The target is a DUF4936 family protein from Bacillales.

Target sequence: MLTVFIEYKLDTEKRSHALRLLTSMAGRMEAMGAHQYRLMEGLDQPGLFVETFEVETVQIYEEIKANRLADQDFCDCISGGAAKLHVWAFRPA

Starting nanobody (VHH) binder, numbered sequentially rather than by an antibody scheme: QLQLVESGGGLVQAGGSMRLSCAASRNTITMRMGWHRQAPGKQRELVAKIIGTYIKYADSVKGRFTISRDNTKNTVYLQMNSLKVEDTAVYYCAALDYDIKRYYWGQGTQVTVSS

Backbone model:
Amino acid sequence: MLTVFIEYKLDTEKRSHALRLLTSMAGRMEAMGAHQYRLMEGLDQPGLFVETFEVETVQIYEEIKANRLADQDFCDCISGGAAKLHVWAFRPA
Amino acid sequence: QLQLVESGGGLVQAGGSMRLSCAASRNTITMRMGWHRQAPGKQRELVAKIIGTYIKYADSVKGRFTISRDNTKNTVYLQMNSLKVEDTAVYYCAALDYDIKRYYWGQGTQVTVSS
């Protein structure tokens, strides 16, 4: 089981649009094989977001990463665009 | 609604090449696009899939087939080289829309490889 983190800062002017897109993101990630999806905003950093969830395989992680980086509508809401969508996977230590 | 239309199938001699096209009626960039095939008497099997720039092939076609996409034309291609009689099948374009958890299929195009 891998833990995935997706981190980005939303463009202030596109926050509302991004939040609308995010209302369906849990369902999309779960359809791709994610478990225990959570969306969080930085306590001391407004507009900084972290999504976290668990996936069973590296292949599921790679497919999710590719899906998210290709999502132009969502990535255009990120300050700095797709280049600032940070996606990482972690093993249990 | 998403409509998928395959083209490019036909008859080809073993060792030959053929390119299939799948035109989509709208943008599919966030979907899993793929090609599947069904030989007579067999179950439909995945041939290749593409999500953004992530690509995966079935072992039986690796090194011979190439999937690609042109997002400006909403079109996915399958370049098939070094064709074998065993590649004879109906080839289907498929799209998986993760947002609504729905598969879409084309009507299929016949590929026949003769020896």
């Amino acid at each position: 089981m891998l833990t995935v983190f997706i981190e980005y800062k939303l463009d202030t002017e596109k926050r509302s649009h991004a939040l609308r897109l995010l209302t369906s993101m849990a369902g999309r990630m779960e359809a791709m094989g994610a478990h225990q999806y959570r969306l969080m905003e930085g306590l001391d950093q407004p507009g900084l977001f972290v999504e976290t969830f668990e996936v069973e395989t590296v292949q599921i992680y790679e497919e999710i990463k590719a899906n998210r980086l290709a999502d132009q509508d969502f990535c255009d809401c990120i300050s700095g665009g797709a280049a600032k969508l940070h996606v990482w996977a972690f093993r249990p230590a | 609604q998403l409509q998928l239309v395959e083209s490019g199938g036909g008859l080809v001699q073993a060792g030959g090449s053929m390119r299939l096209s799948c035109a989509a009626s709208r943008n599919t960039i966030t979907m899993r696009m793929g090609w599947h095939r069904q030989a007579p008497g067999k179950q439909r099997e995945l041939v290749a899939k593409i999500i953004g720039t992530y690509i995966k092939y079935a072992d039986s076609v690796k090194g011979r087939f190439t999937i690609s996409r042109d997002n400006t034309k909403n079109t996915v291609y399958l370049q098939m080289n070094s064709l074998k009689v065993e590649d004879t099948a109906v080839y289907y374009c498929a799209a998986l829309d993760y947002d609504i958890k729905r598969y879409y299929w084309g009507q299929g195009t016949q590929v026949t490889v003769s020896s």

All structures and outcomes here come from computational predictions, and none has been measured.

Round 1. The binder's I29, in CDR1, rests against target A70. Is binding to the target preserved in the I29N variant?

Prediction: Preserved and greatly improved. N29 only grazes target A70 and Q72, while its binder neighbour T30 gains contact with target R28. The smaller, polar side chain may let the loop settle more favorably. The variant becomes the baseline, the design on which changes are made and judged.

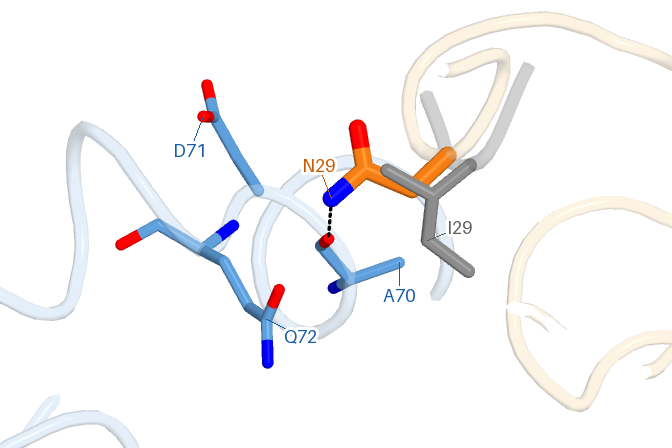
I29N beside target A70, D71 and Q72, with the old side chain gray, the new one orange and target residues blue. The close-ups each come from a single predicted structure, whose polar contacts are dashed; the description keeps to bonds found in a majority of the models.

Round 2. Binder Y54 in CDR2 lies against target E62 and E63, and binder Y98 in CDR3 against target A31 and M32. Is there any binding benefit from Y54H with Y98W?

Prediction: None. The pair is a major liability, and the binder cannot be placed reliably on the target. Both replacements are aromatic, so ring size or polarity probably matters at one position at least.

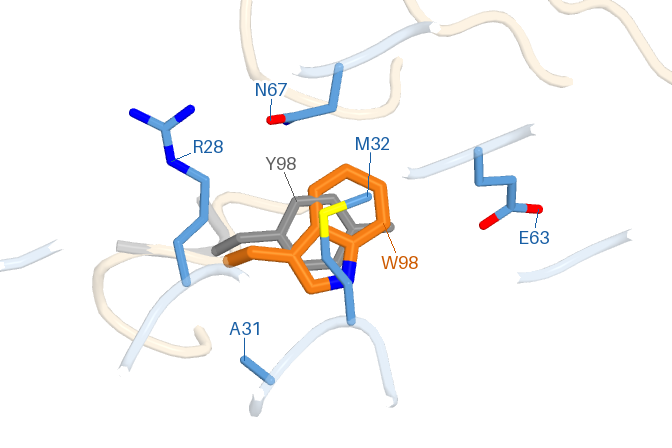
Y98W with target R28, A31, M32, E63 and N67.

Round 3. In the binder's CDR2, I51 touches E63, A66 and N67 on a target helix, while K56 has no consistent partner. With I51V and K56T, is binding stronger or weaker?

Prediction: Stronger. V51 keeps the contact with target N67, T56 brushes target Q59, and binder Y54 now reaches Q59 too. Shorter side chains may help the tyrosine fit along the helix, though neither change can be credited alone. Both enter the baseline.

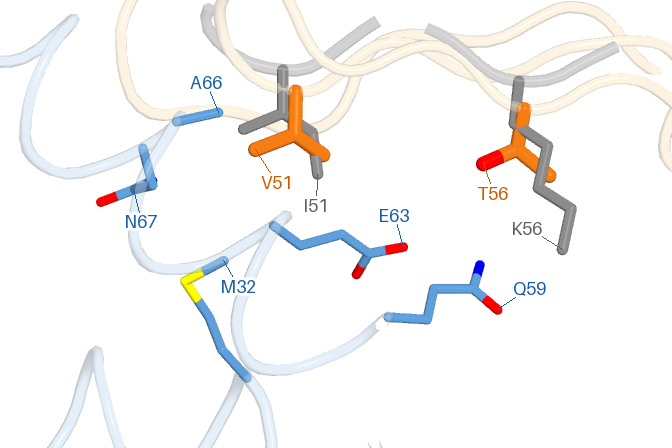
I51V and K56T with target M32, Q59, E63, A66 and N67.

Round 4. Binder K49, in CDR2, forms a salt bridge with target E63, and binder Y98 covers target A31 and M32. Is the interaction likely to be reinforced by K49V and Y98D?

Prediction: No, it is likely to be badly undermined. No dependable binding arrangement emerges. Valine cannot pair with a carboxylate, and aspartate brings charge to a nonpolar patch, so either could be responsible.

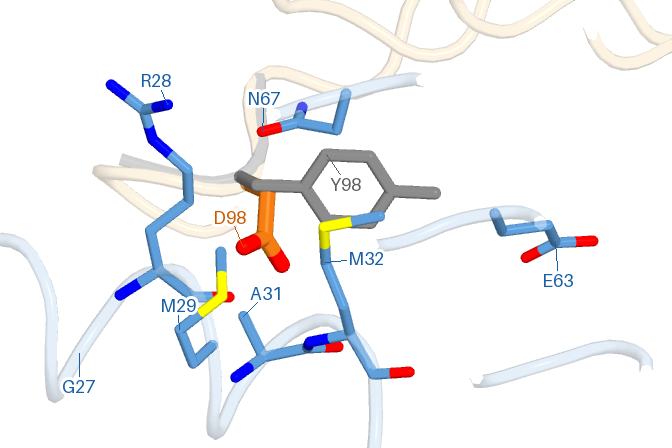
Y98D, overlaid on the baseline's pose, near target R28, A31 and M32.

Round 5. The binder's Y54 now spans target Q59, E62 and E63. Does the Y54N variant preserve binding?

Prediction: No, it is sharply reduced. N54 retains only the contact with target E63. Glutamate and glutamine have methylene groups that a broad ring can lie across, and asparagine is probably too small to cover the same surface.

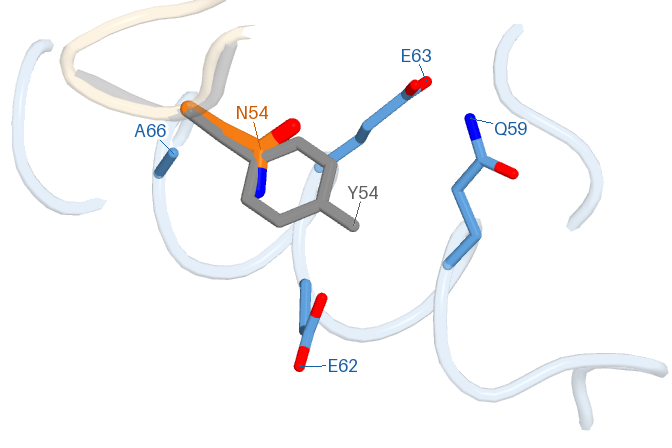
Y54N beside target Q59, E62, E63 and A66.

Round 6. Binder T30 contacts target R28 and D71 and makes a backbone hydrogen bond to target N67. Binder T56 just reaches target Q59. Does binding gain anything from T30G with T56K?

Prediction: Nothing. They are a heavy liability, leaving the binder's position uncertain. Earlier designs docked with K56, which casts suspicion on glycine: it removes the threonine side chain and may loosen the hydrogen-bonded backbone. The two effects are not separated here, however.

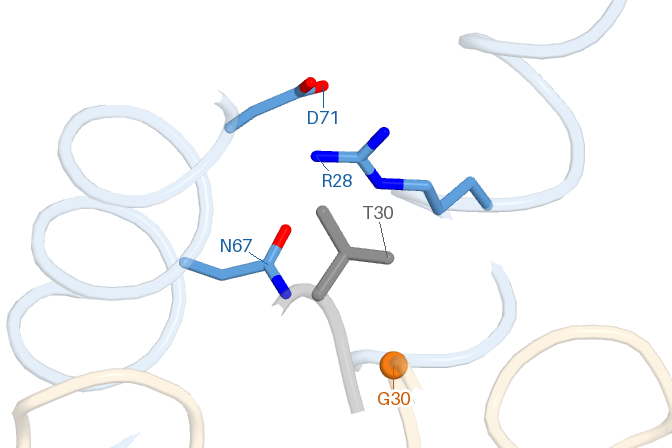
T30G among target R28, N67 and D71.

Round 7. Binder Y54 faces target Q59 and the acidic pair E62 and E63. Which word fits the Y54R variant's binding, stronger or weaker?

Prediction: Weaker, by a wide margin, with no well-defined complex. Although arginine complements the charge of the glutamates, this site seems to depend on a rigid aromatic surface that a long, flexible cation does not supply.

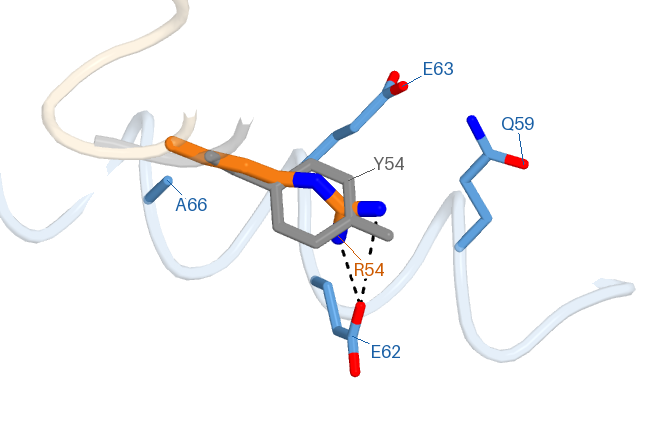
Y54R with target Q59, E62, E63 and A66.

Round 8. In the binder's CDR3, D99 forms a salt bridge with target R28, and K101 leans on target A31. Are D99N and K101V likely to reinforce the interaction?

Prediction: No, they are likely to undermine it severely. The binder has no reliable placement. Asparagine lacks the charge that pairs with R28, and valine may be too short to reach A31. The share of each is unknown.

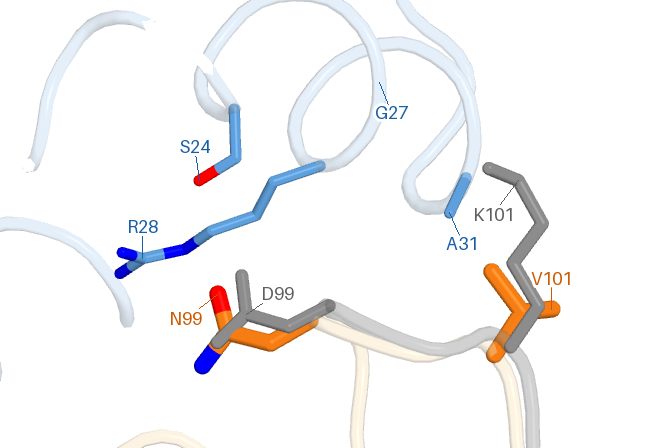
D99N and K101V beside target S24, G27, R28 and A31.

Round 9. Binder T53, in CDR2, skims target A66, while binder L96, in CDR3, makes no lasting target contact. Is binding preserved with T53S and L96Y?

Prediction: Preserved and improved. S53 still skims A66, and Y96 has no regular partner on the target either, so the contacts do not explain the gain. Both changes are carried into the baseline.

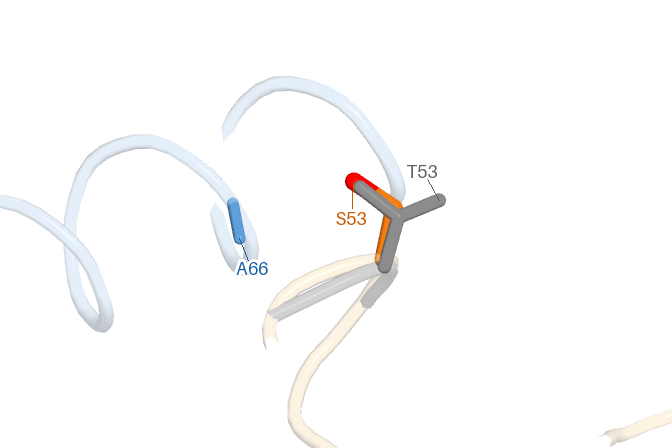
T53S next to target A66.

Round 10. Binder N29 lightly touches target A70, and binder Y54 lies across target Q59, E62 and E63. Is there any binding benefit from N29M with Y54N?

Prediction: None, and the cost is large. M29 remains at the fringe of A70. N54 touches target E62 and hydrogen-bonds to target Q59, and binder T56 also gains a hydrogen bond to Q59. Given round 5, the likely reading is that these bonds do not repay the loss of the ring.

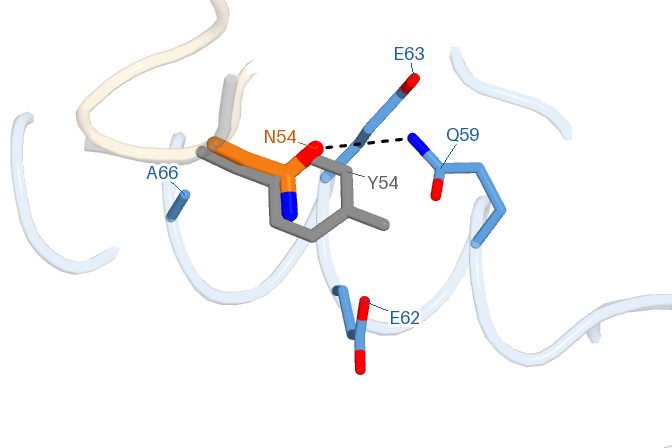
Y54N among target Q59, E62, E63 and A66.

Round 11. Binder G52, in CDR2, makes glancing contact with target A66 and A70, and binder Y54 covers target Q59, E62 and E63. Do G52A and Y54R make binding stronger or weaker?

Prediction: Much weaker, without a trustworthy docked structure. Y54R did the same alone in round 7 and could account for the result, so little can be inferred about the added methyl group at position 52.

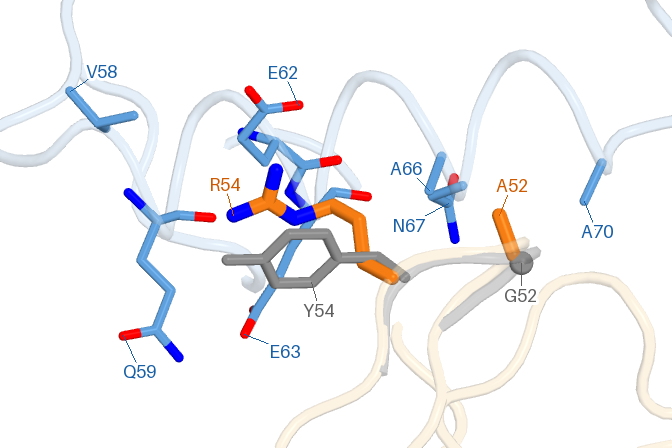
G52A and Y54R, superimposed on the baseline's pose, with target Q59, E62, E63, A66 and A70.

Round 12. Binder T30 touches target R28 and D71, with a backbone hydrogen bond to N67, while binder K49 pairs with target E63. Should T30Q and K49H reinforce the interaction?

Prediction: No, they should greatly undermine it. How this variant would sit is unresolved. Histidine is shorter than lysine and mostly uncharged at neutral pH, so it probably gives up the salt bridge. Glutamine may also fit poorly where the compact threonine sits.

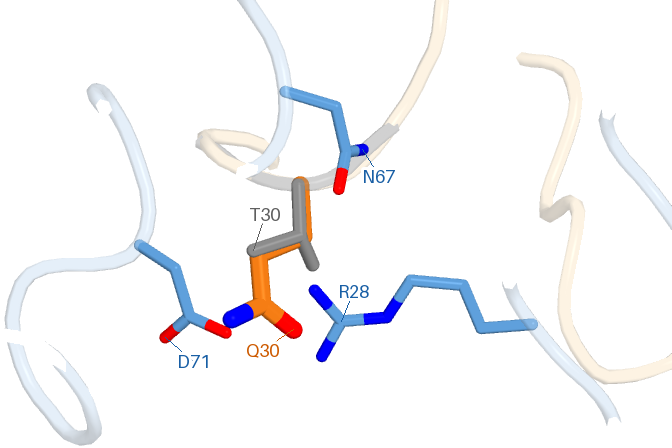
T30Q, placed on the baseline's pose, near target R28, N67 and D71.

Round 13. Binder S53 grazes target A66, and binder Y98 rests on target A31 and M32. Is binding maintained with S53N and Y98E?

Prediction: No, it falls steeply, and no convincing complex forms. Burying a glutamate against alanine and methionine would be costly, which makes Y98E the likelier cause, although S53N may contribute.

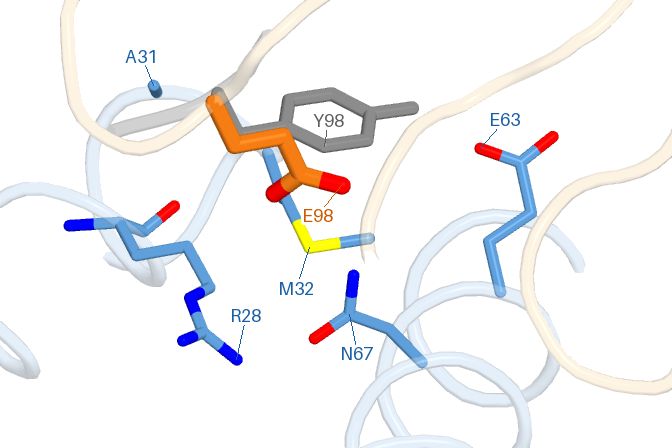
Y98E, overlaid on the baseline's pose, with target R28, A31 and M32.

Round 14. The ring of binder Y98 meets target A31 and M32. Is there any binding benefit from Y98Q, an uncharged replacement made on its own?

Prediction: None. It is a serious liability, and the binder loses its defined position. Unwanted charge therefore cannot be the whole explanation at position 98. The nonpolar patch appears to need the packing that tyrosine provides.

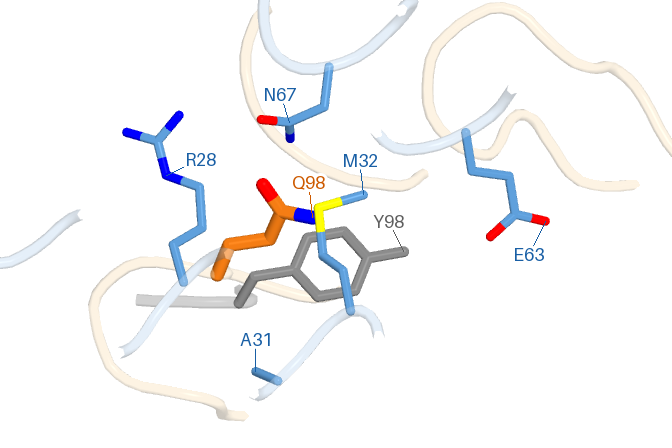
Y98Q near target R28, A31, M32, E63 and N67.

Round 15. Binder Y54 sits along target Q59, E62 and E63, and binder D99 pairs with target R28. Stronger or weaker: which describes binding with Y54R and D99R?

Prediction: Far weaker, with no clear docking geometry. Y54R is damaging by itself, and D99R probably adds repulsion by setting a positive charge opposite R28.

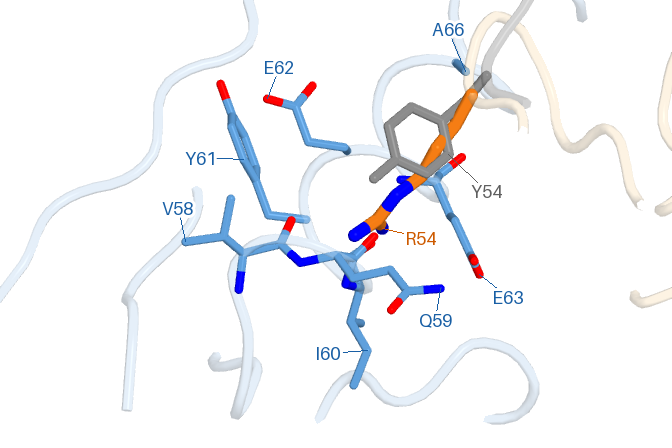
Y54R, laid over the baseline's pose, beside target Q59, E62, E63 and A66.

Round 16. Binder T56 is in faint contact with target Q59, and binder Y98 presses against target A31 and M32. Are the hydrophobic changes T56L and Y98M likely to reinforce the interaction?

Prediction: No, it is likely to be heavily undermined. The binding mode becomes uncertain. Flexible methionine may be a poor substitute for a flat ring even on a nonpolar surface, but leucine at position 56 could share the blame.

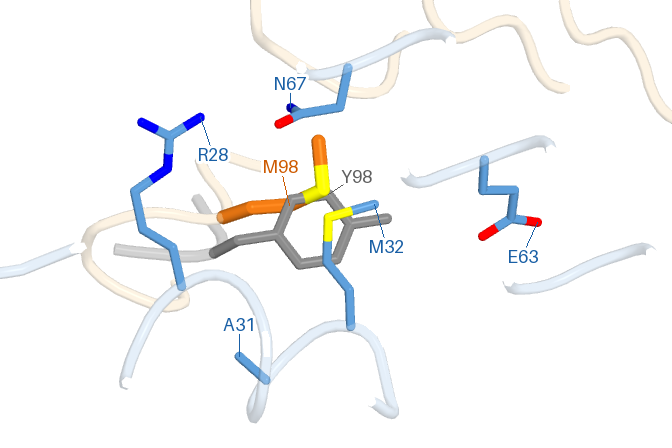
Y98M with target R28, A31, M32, E63 and N67.

Round 17. Binder K49 holds its salt bridge to target E63. Is binding preserved when K49N is the only change?

Prediction: No, it is greatly reduced. N49 makes no persistent contact with the target. Asparagine has neither the reach nor the charge of lysine, and this single change suggests that the salt bridge is a major support of the interface.

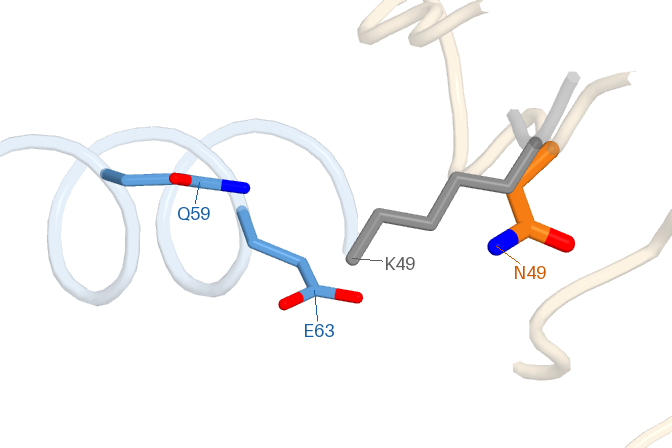
K49N near target Q59 and E63.

Round 18. Binder Y98 caps target A31 and M32. Does binding benefit from the smaller aromatic ring of Y98H?

Prediction: No, the change is a large liability, and the variant finds no assured place on the target. Aromatic character alone seems insufficient, perhaps because histidine is too small and polar to cover this patch.

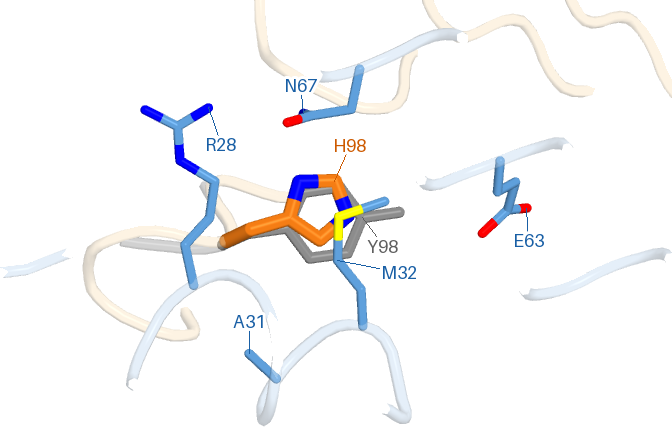
Y98H beside target R28, A31, M32, E63 and N67.

Round 19. Binder Y54 contacts target Q59, E62 and E63, with binder T56 at the edge of Q59. Is binding stronger or weaker with Y54F and T56N?

Prediction: Weaker, though less drastically than with the other variants at position 54. F54 keeps the same target partners, while N56 loses the light contact with Q59. The benzene ring apparently does much of tyrosine's work. The shortfall could come from the missing hydroxyl, from T56N or from both, and the baseline stays as it is.

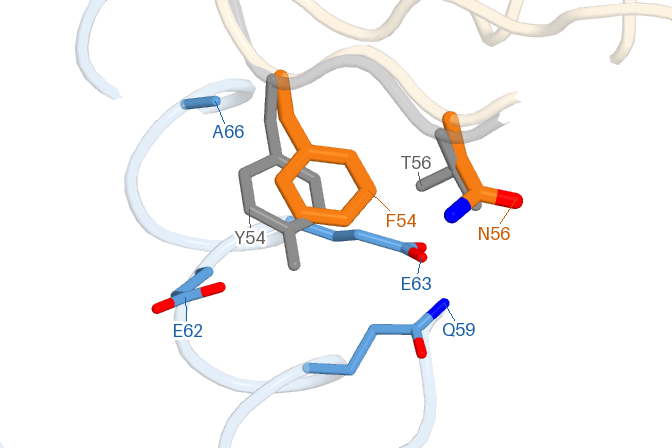
Y54F and T56N with target Q59, E62, E63 and A66.

The best design overall is the baseline from round 9, carrying I29N, I51V, T53S, K56T and L96Y. It is predicted to bind far better than the starting design, and its interface is modelled with confidence.

Final sequence: QLQLVESGGGLVQAGGSMRLSCAASRNTNTMRMGWHRQAPGKQRELVAKIVGSYITYADSVKGRFTISRDNTKNTVYLQMNSLKVEDTAVYYCAAYDYDIKRYYWGQGTQVTVSS

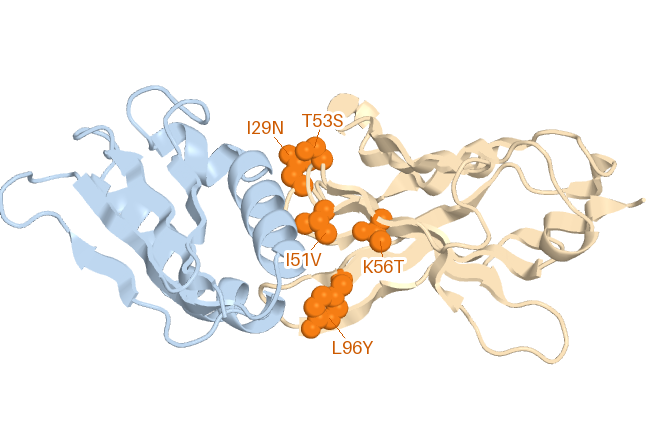
The whole final complex, with the target pale blue, the binder pale orange and the side chains that differ from the start shown as orange spheres.

Against this target, the predictions favor a binder that sets a tyrosine and a salt bridge on each of two helical surfaces. On one, binder Y54 lies across target Q59, E62 and E63, while binder K49 pairs with E63. On the other, binder Y98 covers target A31 and M32, binder D99 pairs with target R28, and binder K101 adds contact with A31. The binder's compact T30 touches target R28 and D71 and hydrogen-bonds through its backbone to N67. Single changes support the importance of K49, Y54 and Y98, whereas the case for T30, D99 and K101 rests on contacts and paired changes.

Around this core, the predictions favor asparagine over isoleucine at binder position 29. They also favor V51, which in the final model touches target E63 and N67, together with T56, and S53 together with Y96. They disfavor replacing either tyrosine with a smaller polar or charged residue, even where the replacement offers hydrogen bonds or a complementary charge, and they disfavor giving up the long, positive side chain at position 49.